Q: What is the target, and what are the two starting sequences?

A: It is subunit F of a V-type ATP synthase, a part of the enzyme's central stalk; the chain shown may be one domain of it. The binder is an antibody Fv, a VH paired with a VL. Residues are numbered sequentially along each chain shown, not by an antibody scheme.
Target sequence: MIVLGNRDFATGMLLAGVKKSFVFENRENAVEVLREIPRDEFIIANASVINSVPELEQFSNVVSIPDEVEDFGKIDDLQHIIKSVVGIELEV
Starting VH and VL: VH: QVQLVQSGAEVKKPGASVKVSCKVSGYTFTLYSIHWVRQAPGKGLEWMGGFNPLYDKTIYAQKFQGRVTMTEDTSTDTAYMELSSLRSEDTAVYYCATMPIVYIVNREDFPWGRGTLVTVSS VL: QSALTQPPSASGSPGQSVTISCTGTSSDIGRYNYVSWYQQHPGKAPKLMIYEVNRRPSGVPDRFSGSKSGNTASLTVSGLQAEDEADYYCSSYRFSSGYTVFGTGTKVTVL

The two are predicted to dock like this:
């Protein structure tokens, strides 16, 4: 699982323990990040980032998250996102 | 190819309960949210509820809170919707559906079941 | 939660374009991009035509397009064909509550 998100989301995911969380800067940098990523990798990205990076259409498992902190910040526990995406119940 | 296969039509009396099944094939059941939508004869679509992976729980439409239960059996890849205290107004076609609520996926479709007619008559 | 508002009907001649509106609020369509459009022929289950405002599932022709502005989403069917005669429903997912709501439906007639 990787995150390719805006500053607030990607930084929040890093602080929550996601090892591969990248701040979106521009399409060119995003393509560089995506070059090494398997096409079946789970990618979590903000709606604005997905719209800015058409190369994400090459990936089979892209999850859209709202752009605004007041929306995605209501999901305080990354475990729900990870459990939903990979189909594995996380043990705490 | 993903398919949703629903149980057959049912006829019920007022006050009874109905349990509709929806068997999912062709993908890992836990990667999709199953939702239930009903449509009374000649009427529009009405969302009843569904599993929301971001909340890790089933969310029920306010109208059905307290009368509907939606469950899943991952060992058989089958979702269930049970509606209790049936009234004539509950006569409808009941659909199970995959809905693209939180996923953008380069997936081929988001299928619906063909529907289950539930008739409530005295 | 009130249904999203759609015109009850719309019509066009073959080859023309028809646009269907779907009006919600600043708490749903105006806030989130989780807007979908469904086509339903008589006696059939609904079929997803558009999701995420403007994305098409595999197998949906590009003459179906979606957009939104403010609290209103729109579905445009260009190059209208006889098989496009159906009922059309929008839906919106409200991320903050987890609720989904459908529009009131629009019957499209091909003249």
């Amino acid at each position: 699982m990787i995150v390719l998100g805006n500053r607030d989301f990607a930084t929040g995911m890093l602080l929550a323990g996601v090892k591969k969380s990248f701040v979106f800067e521009n399409r060119e940098n995003a393509v560089e990040v995506l070059r090494e990523i398997p096409r079946d990798e789970f990618i979590i990205a903000n709606a604005s980032v997905i719209n800015s990076v058409p190369e994400l259409e090459q990936f089979s498992n892209v999850v859209s998250i709202p752009d605004e902190v007041e929306d995605f910040g209501k999901i305080d526990d990354l475990q729900h996102i990870i459990k939903s995406v990979v189909g594995i119940e996380l043990e705490v | 190819q993903v398919q949703l296969v629903q149980s057959g039509a049912e006829v019920k009396k007022p006050g009874a309960s109905v349990k509709v099944s929806c068997k999912v094939s062709g993908y890992t059941f836990t990667l999709y949210s199953i939702h239930w939508v009903r449509q009374a004869p000649g009427k529009g679509l009405e969302w009843m509820g569904g599993f929301n992976p971001l909340y890790d729980k089933t969310i029920y439409a306010q109208k059905f809170q307290g009368r509907v239960t939606m469950t899943e059996d991952t060992s058989t890849d089958t979702a269930y919707m049970e509606l209790s205290s049936l009234r004539s107004e509950d006569t409808a076609v009941y659909y199970c559906a995959t809905m693209p609520i939180v996923y953008i996926v380069n997936r081929e479709d988001f299928p619906w079941g063909r529907g289950t007619l539930v008739t409530v008559s005295s | 939660q009130s249904a999203l508002t759609q015109p009850p009907s719309a019509s066009g001649s073959p080859g023309q374009s028809v646009t269907i509106s779907c009006t919600g609020t600043s708490s749903d369509i105006g806030r989130y991009n989780y807007v979908s459009w469904y086509q339903q022929h008589p006696g059939k289950a609904p079929k997803l035509m558009i999701y995420e405002v403007n994305r098409r599932p595999s197998g949906v022709p590009d003459r179906f397009s979606g957009s939104k502005s403010g609290n209103t989403a729109s579905l445009t069917v260009s190059g209208l064909q006889a098989e496009d005669e159906a009922d059309y429903y929008c839906s919106s997912y409200r991320f903050s509550s987890g609720y989904t709501v459908f529009g009131t439906g629009t019957k499209v007639t091909v003249l």

Q: What does the site look like?

A: It is mixed. A strand running through Val62, Val63, Ser64 and Ile65 leads into a loop with Pro66, Glu68, Val69 and Phe72. Helices on either side add Ala47, Ile50 and Asn51, then Asp77, His80, Ile81, Ser84 and Val85. So there are greasy patches, exposed backbone and several acids. Structures and outcomes alike are model predictions here, and experiments could show different effects on binding. The starting design itself has no reliably placed pose.

Q: The first mutation is VL Tyr34 to Arg, in CDR-L1. With the start so poorly placed, the old Tyr's contacts can't be read. Is this mutation predicted to improve binding to the target?

A: Yes, the mutant is predicted to bind better, and it becomes the parent. The Arg34 side chain hydrogen-bonds to both the backbone and the side chain of the target's Ser64, and it lies against Pro66. Probably the long, polar Arg suits the exposed polar groups at Ser64.

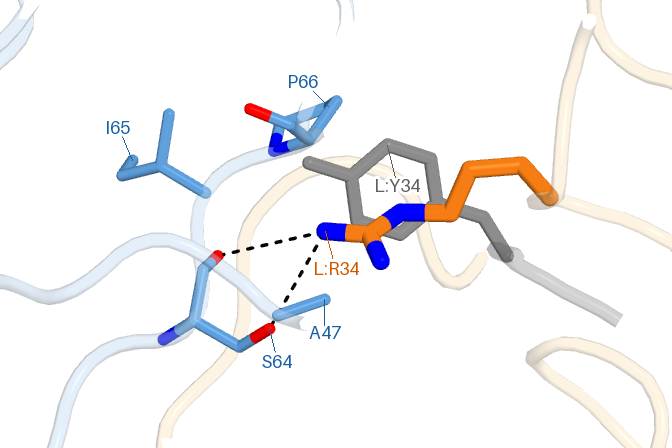
Close-up of VL Tyr34 to Arg, with the old side chain gray, the new one orange and the target's Ala47, Ser64, Ile65 and Pro66 blue. The close-ups each come from a single predicted structure, whose polar contacts are dashed; a bond that most other predictions lack is treated as absent in the text.

Q: Next, three VH mutations together: Tyr55 to Phe, Asp56 to Glu and Val102 to Lys. In the parent, Tyr55 grazes the target's Asp71 and Asp77, Asp56 hydrogen-bonds to His80 and rests on it, and Val102 packs against Ile65. Should this mutant be considered a predicted downgrade?

A: Yes, a large one, so the parent stays. The mutant has no trustworthy pose, so its new contacts are unknown. One likely problem is a charged Lys where Val102 met greasy Ile65, but the three changes can't be separated.

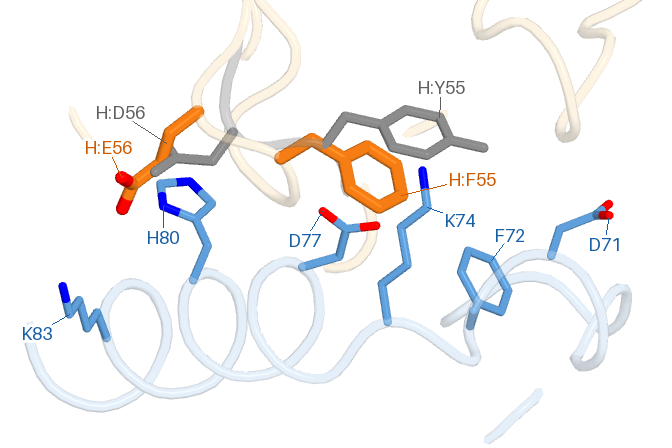
Close-up of VH Asp56 to Glu and Tyr55 to Phe, the variant laid onto the earlier design's pose, with the target's Asp71, Phe72, Lys74, Asp77, His80 and Lys83.

Q: Now VH Tyr55 to Phe with Ile101 to Leu and Tyr103 to Arg. Tyr55 is still at the edge near Asp71 and Asp77, and Ile101 only skims Ser64 and Pro66. Tyr103, in CDR-H3, does more: its backbone pairs with the backbone of Ser64, and its side chain hydrogen-bonds to Ser64 and packs there. How is this mutant predicted to stack up against the parent?

A: Far behind it; the parent is kept. The model can't settle on a pose for the mutant. Losing the aromatic ring at 103 may matter most, since the other two residues make only light contact, though that is a guess about a triple mutant.

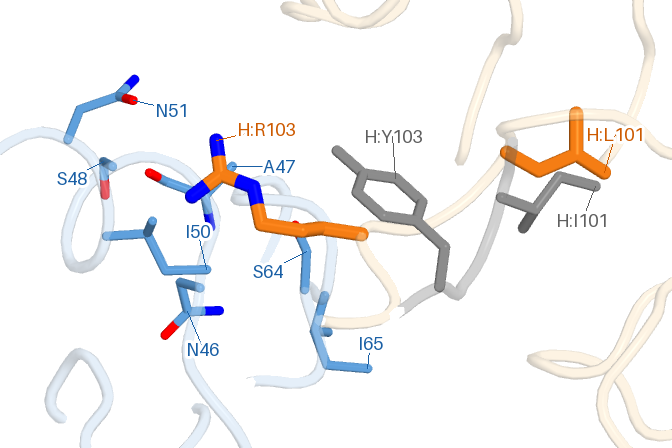
Close-up of VH Tyr103 to Arg and Ile101 to Leu, the variant laid onto the earlier design's pose, with the target's Asn46, Ala47, Ser48, Ile50, Asn51, Ser64 and Ile65.

Q: Another VH triple: Leu31 to Ile, Val102 to Asn and Arg107 to Trp. Leu31 packs on the target's Ser84 and Ile88, Val102 on Ile65, and Arg107 hydrogen-bonds to Asn61. Is this mutant predicted to bind less or more avidly than the parent?

A: Much less avidly, so nothing is carried forward. No dependable pose comes out, and the blame can't be divided. A polar Asn in place of Val102 would plausibly be a poor match for Ile65.

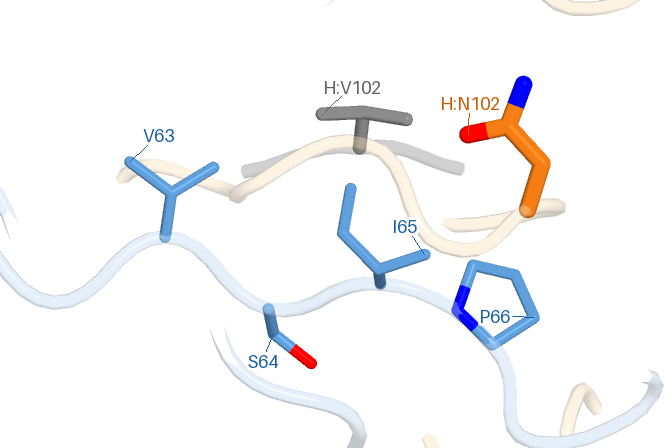
Close-up of VH Val102 to Asn, the variant laid onto the earlier design's pose, with the target's Val63, Ser64, Ile65 and Pro66.

Q: Here is a single mutation in CDR-H3, VH Val105 to Arg. Val105 packs on the target's Val62, and the two residues also pair backbone to backbone. Is the mutation predicted to make this a weaker binder?

A: Yes, far weaker, and the parent stands. With only one change, the loss belongs to Arg105. Its pose is too uncertain to show contacts, but a large charged side chain is likely a bad exchange for a small greasy one beside Val62.

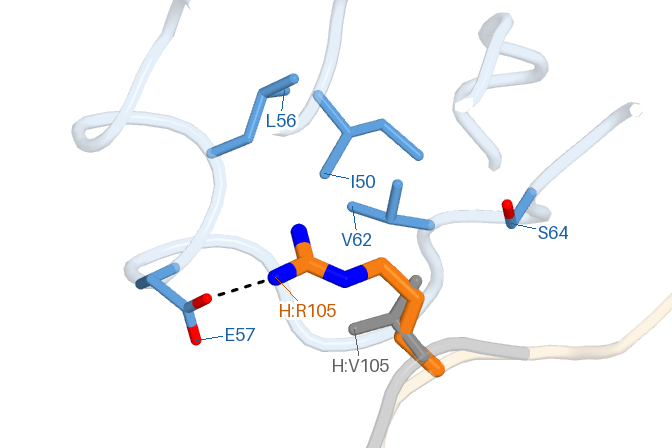
Close-up of VH Val105 to Arg with the target's Ile50, Leu56, Glu57, Val62 and Ser64.

Q: Two VH mutations now: Asp56 to Thr and Ile104 to Ala. Asp56 still has its hydrogen bond to His80, and Ile104 packs on Asn61. Is the mutant a predicted upgrade or downgrade?

A: A steep downgrade, so the parent is unchanged. The mutant's placement is unreliable. Ala offers much less surface than Ile, and Thr lacks Asp's charge; either could contribute, and the pair doesn't say which.

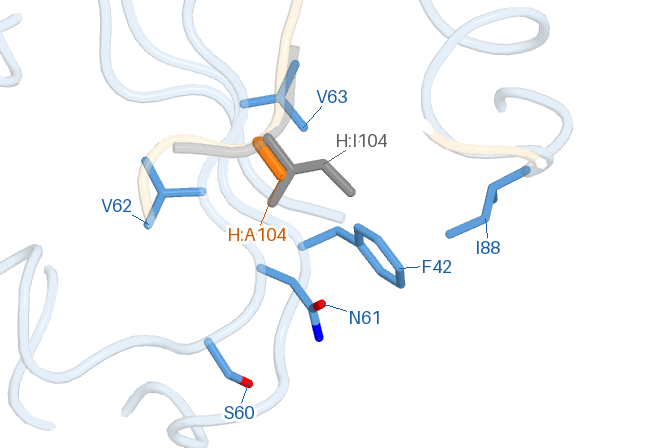
Close-up of VH Ile104 to Ala with the target's Phe42, Ser60, Asn61, Val62, Val63 and Ile88.

Q: This mutant has one mutation in each chain: VH Tyr103 to Thr and VL Ser96 to Asp. Tyr103 holds Ser64 through backbone and side chain, while Ser96 lies at the fringe near the target's Asp71. Is it predicted to improve binding?

A: No, it is predicted to bind far worse, and the parent remains. Again no firm pose emerges. Asp96 would bring negative charge towards Asp71, and Thr103 gives up an aromatic ring, so both changes are suspects.

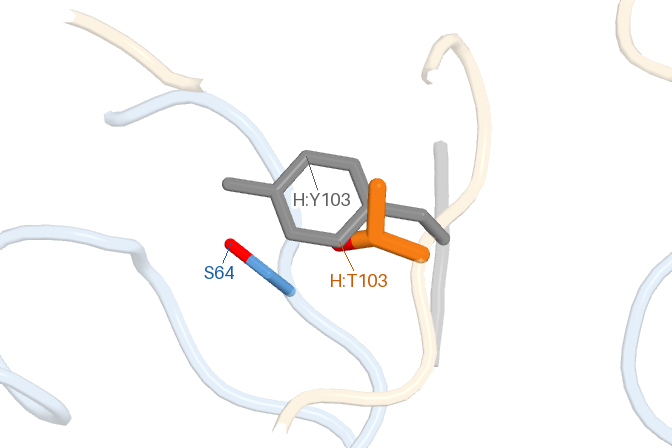
Close-up of VH Tyr103 to Thr with the target's Ser64.

Q: Next come VH Asp56 to Leu and Tyr103 to Trp. The old contacts are as before: Asp56 on His80, Tyr103 on Ser64. Should this mutant be considered a predicted downgrade from the parent?

A: No, an upgrade, and it becomes the new parent. Leu56 gives up the hydrogen bond but packs on His80 and Lys83. Trp103 keeps the backbone pairing with Ser64 and still packs there, without the side chain's hydrogen bond. Extra greasy surface may outweigh the lost polar contacts, though the two mutations' shares are unknown.

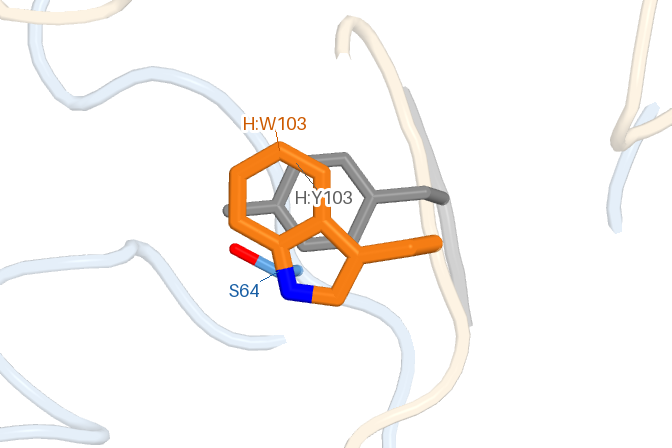
Close-up of VH Tyr103 to Trp with the target's Ser64.

Q: From that parent, three mutations: VH Thr28 to Asn, VL Arg31 to Asn and VL Phe95 to Thr. Thr28 packs on the target's Glu91, Arg31 forms salt bridges with Glu70 and Asp71, and Phe95 packs on Pro66 and Phe72. How is the mutant predicted to compare?

A: Ahead of the parent, so all three are carried forward. The pose shifts. Neither new Asn holds a steady target contact, so the salt bridges are gone, but Thr95 hydrogen-bonds to Glu68 and packs on it. Elsewhere, VH Leu56 gains Asp77, Val102 gains Val85 and Ile104 gains Val86, while VL Glu52 no longer sits near the like-charged Asp67. Small, polar Thr95 may suit Glu68 better than Phe did, but the gain can't be pinned on one mutation.

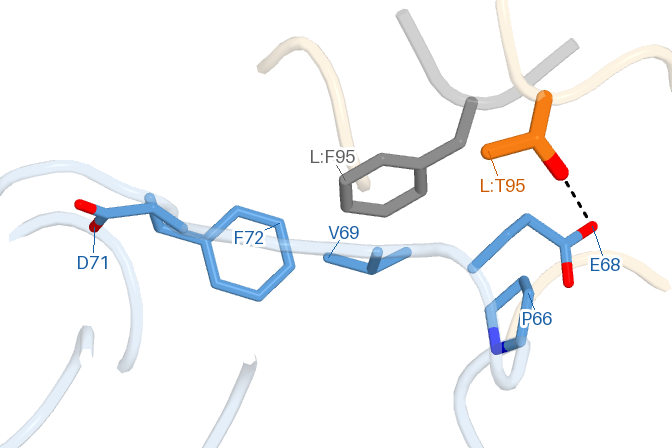
Close-up of VL Phe95 to Thr with the target's Pro66, Glu68, Val69, Asp71 and Phe72.

Q: Now VL Tyr93 to Ser, in CDR-L3. Tyr93 only brushes the target's Pro66. Is this mutant predicted to bind less or more avidly than the parent?

A: Far less avidly; the parent is kept. Ser93 has no lasting contact. VL Arg34 loses its hydrogen bonds to Ser64, and VH Leu56 loses Asp77. A new hydrogen bond from VH Asn106 to the backbone of Glu57, and packing of VL Thr95 on Pro66, don't make up for it. Perhaps Tyr93's bulk helps hold its neighbors in place, more than it grips the target.

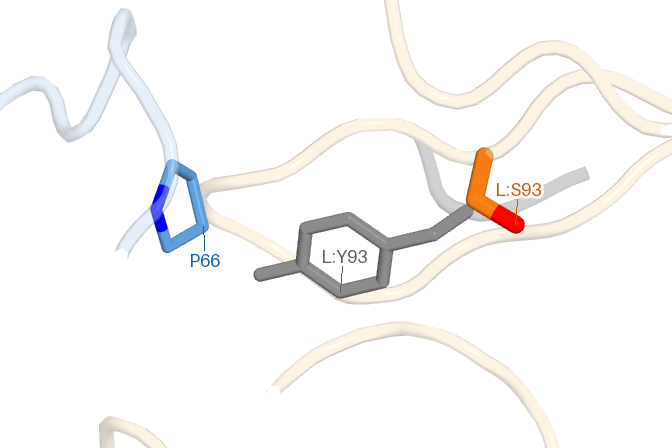
Close-up of VL Tyr93 to Ser with the target's Pro66.

Q: And VH Phe51 to Gly, in CDR-H2? Phe51 has no steady contact with the target. Is the mutation predicted to make this a weaker binder?

A: Yes, weaker, though the drop isn't among the largest, and the parent stays. Gly51 doesn't touch the target either. The losses are elsewhere: VL Arg34's hydrogen bonds to Ser64 and VH Val102's packing on Ile65, with only Thr95's packing on Pro66 gained. Removing a bulky side chain may loosen the binder's own loops.

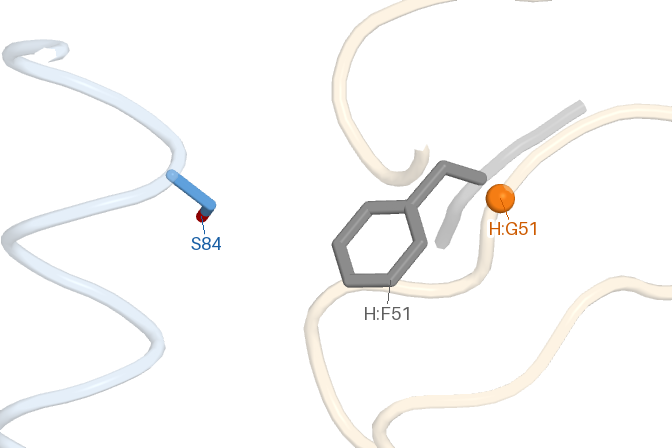
Close-up of VH Phe51 to Gly with the target's Ser84.

Q: Next, VH Arg107 to Phe with VL Arg34 to Ser. Arg107's side chain hydrogen-bonds to the backbone of Ser60 and to Asn61; Arg34 does the same kind of work at Ser64 and packs on Pro66. Is the mutant a predicted upgrade or downgrade?

A: A severe downgrade, leaving the parent in place. Phe107 finds no steady partner, and Ser34 merely skims Glu68. Val102 loses Ile65 and Thr95 loses its packing on Glu68. Some packing appears on Ala47, from VH Trp103 and VL Glu52, and on Glu57, from VH Val105. The likely cause is the loss of two long, polar side chains, but their separate costs are unknown.

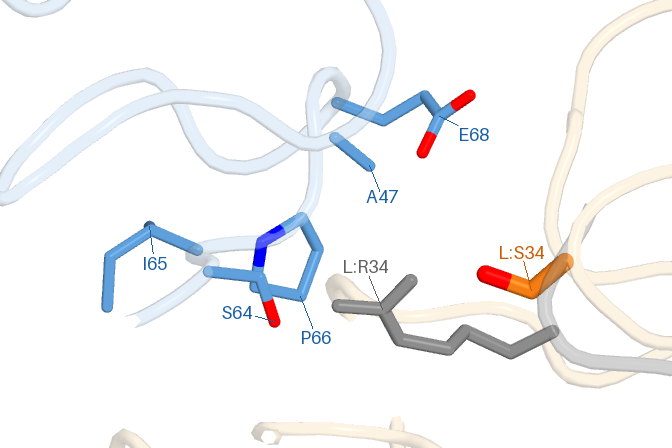
Close-up of VL Arg34 to Ser with the target's Ala47, Ser64, Ile65, Pro66 and Glu68.

Q: Consider VL Tyr32 to Trp, in CDR-L1. Tyr32 packs on the target's Glu68. Is this predicted to improve binding?

A: No, it is predicted to make binding much worse, and the parent holds. Trp32 still packs on Glu68, but Arg34 loses its hydrogen bond to the backbone of Ser64, Leu56 loses Asp77 and Val102 loses Ile65. VL Glu52 is again close to Asp67, acid near acid. Trp's greater size may push the surroundings out of place.

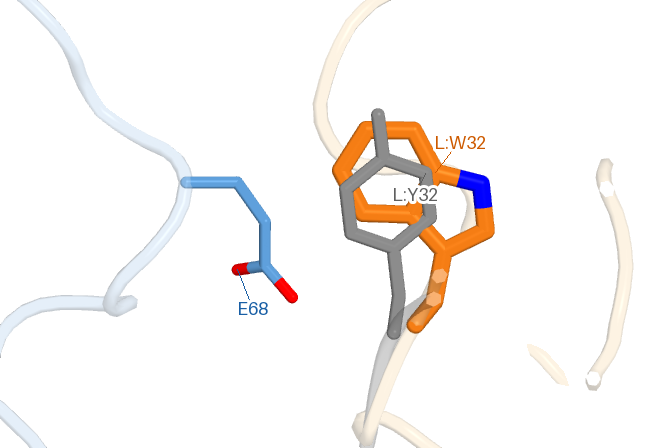
Close-up of VL Tyr32 to Trp with the target's Glu68.

Q: A triple: VH Phe29 to Ser, VL Arg34 to Tyr and VL Thr95 to Phe. Phe29 just reaches Ser84 and Gly87, Arg34 hydrogen-bonds to Ser64, and Thr95 hydrogen-bonds to Glu68. Should this mutant be considered a predicted downgrade?

A: Yes, by a wide margin; the parent is retained. Its pose can't be relied on. Tyr and Phe probably can't replace the polar contacts of Arg34 and Thr95, though Ser29 may share the blame.

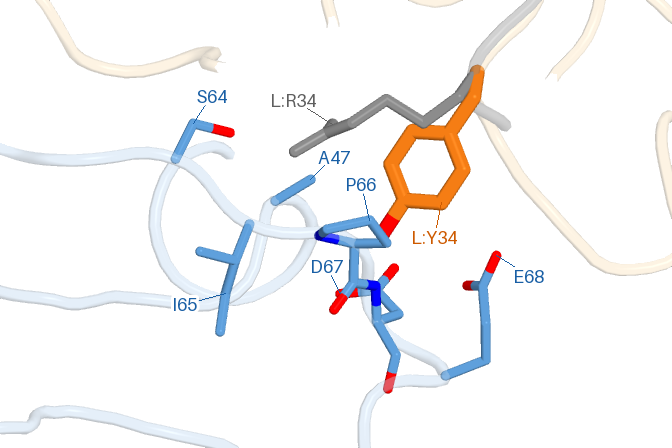
Close-up of VL Arg34 to Tyr, the variant laid onto the earlier design's pose, with the target's Ala47, Ser64, Ile65, Pro66, Asp67 and Glu68.

Q: Another triple: VH Phe51 to Lys, VH Leu54 to Phe and VL Arg55 to Lys. Phe51 is off the target, Leu54 packs on Ile65, Pro66, Val69 and Phe72, and Arg55 hydrogen-bonds to Asn51. How is it predicted to stack up?

A: Far behind the parent, which stays. The binder sits differently. Phe54 packs on Val63, Ile75 and Ile81, and its backbone pairs with that of Gly73; Lys55 hardly reaches Ser60 and Asn61, and Lys51 touches nothing steadily. Phe may be too large for the spot Leu54 fills, but the mutations aren't separable.

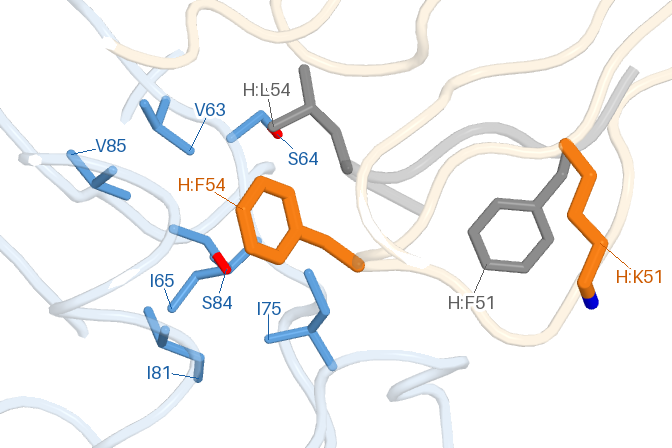
Close-up of VH Leu54 to Phe and Phe51 to Lys, the old binder laid onto the new pose, with the target's Val63, Ser64, Ile65, Ile75, Ile81, Ser84 and Val85.

Q: Back to VL Tyr32, this time to Phe. Tyr32 packs on Glu68. Is the mutant predicted to bind less or more avidly than the parent?

A: Less avidly, so the parent stays. Phe32 packs on Glu68 just as Tyr did, so the contacts don't explain the drop. The only chemical difference is the missing hydroxyl, which presumably helps in some way not visible here.

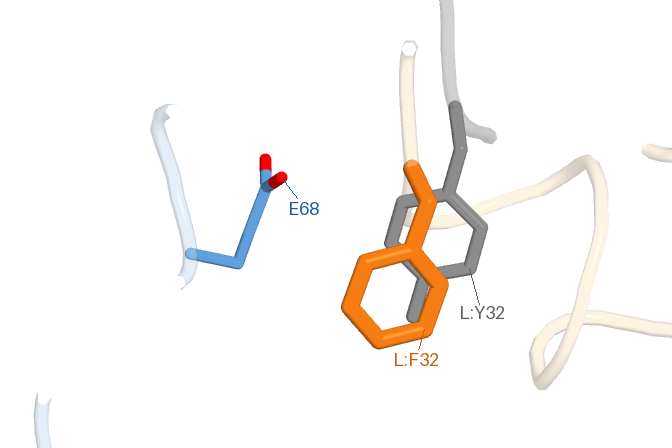
Close-up of VL Tyr32 to Phe with the target's Glu68.

Q: Now VH Leu56 to Asn with Ile101 to Met. Leu56 packs on Asp77, His80 and Ile81, and Ile101 skims Ser64 and Pro66. Are these predicted to make a weaker binder?

A: Yes, a much weaker one, and the parent remains. No pose can be trusted. Asn is polar and offers less greasy surface than Leu for Ile81, a plausible cause, though Met101 changes too.

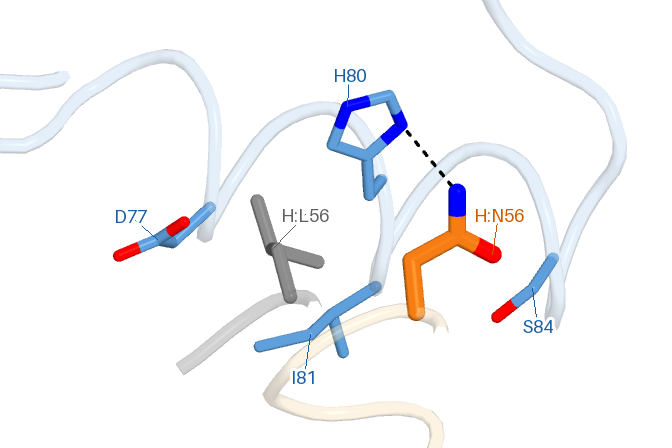
Close-up of VH Leu56 to Asn with the target's Asp77, His80, Ile81 and Ser84.

Q: What about VH Leu56 to Tyr alone, with the same old contacts? Is it a predicted upgrade or downgrade?

A: A sharp downgrade, and here the single mutation is responsible. The pose is again unresolved. Tyr is larger than Leu and carries a hydroxyl, so it may not fit the space beside the helix.

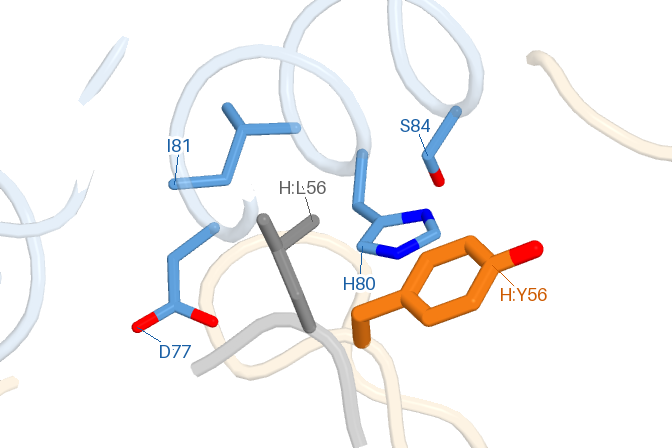
Close-up of VH Leu56 to Tyr with the target's Asp77, His80, Ile81 and Ser84.

Q: Which design is best overall, then?

A: The parent that gained VH Asn28, VL Asn31 and VL Thr95, on top of VL Arg34, VH Leu56 and VH Trp103. It is predicted to be far better than the start, with a moderately confident interface.
Final VH and VL: VH: QVQLVQSGAEVKKPGASVKVSCKVSGYNFTLYSIHWVRQAPGKGLEWMGGFNPLYLKTIYAQKFQGRVTMTEDTSTDTAYMELSSLRSEDTAVYYCATMPIVWIVNREDFPWGRGTLVTVSS VL: QSALTQPPSASGSPGQSVTISCTGTSSDIGNYNRVSWYQQHPGKAPKLMIYEVNRRPSGVPDRFSGSKSGNTASLTVSGLQAEDEADYYCSSYRTSSGYTVFGTGTKVTVL

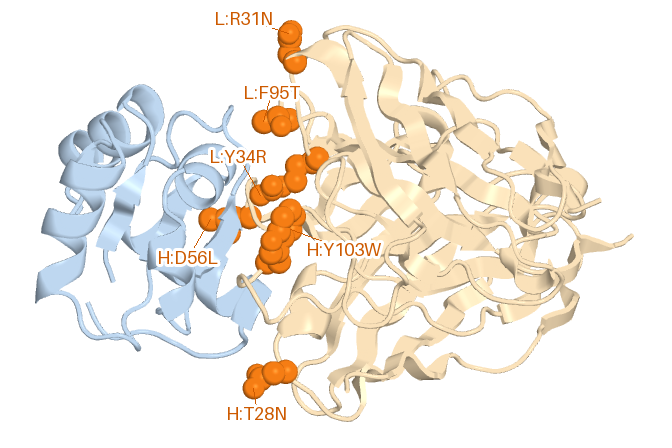
The whole final complex, target pale blue and binder pale orange, with side chains that differ from the start as orange spheres.

Q: What does this target seem to want from a binder?

A: The predictions favor a greasy VH core with polar VL contacts around it. In CDR-H3, Val102, Ile104 and Val105 pack along the strand and nearby helices. Arg at 105 is clearly disfavored on its own; Lys or Asn at 102 and Ala at 104 fail only in combinations. Position 103 favors a large aromatic, with its backbone paired to Ser64, although Trp arrived together with Leu56.

In CDR-H2, Leu suits both 54 and 56. At 56, Tyr alone is strongly disfavored, and the polar or acidic replacements fail in company. Phe at 54 also fails, but only within a triple.

Long, polar side chains are favored where they meet backbone and polar groups: VL Arg34 at Ser64, the best supported, then VH Arg107 at Ser60 and Asn61, and VL Arg55 at Asn51. Near Glu68, VL Tyr32 is preferred over both Phe and Trp, and a small polar Thr at VL 95 appears to suit, with less certainty.

Two residues matter despite little or no target contact: VL Tyr93 and VH Phe51 are best left bulky and aromatic. What to avoid is charge against the greasy strand, oversized side chains at VH 56 and VL 32, and, more tentatively, new acids near the target's own.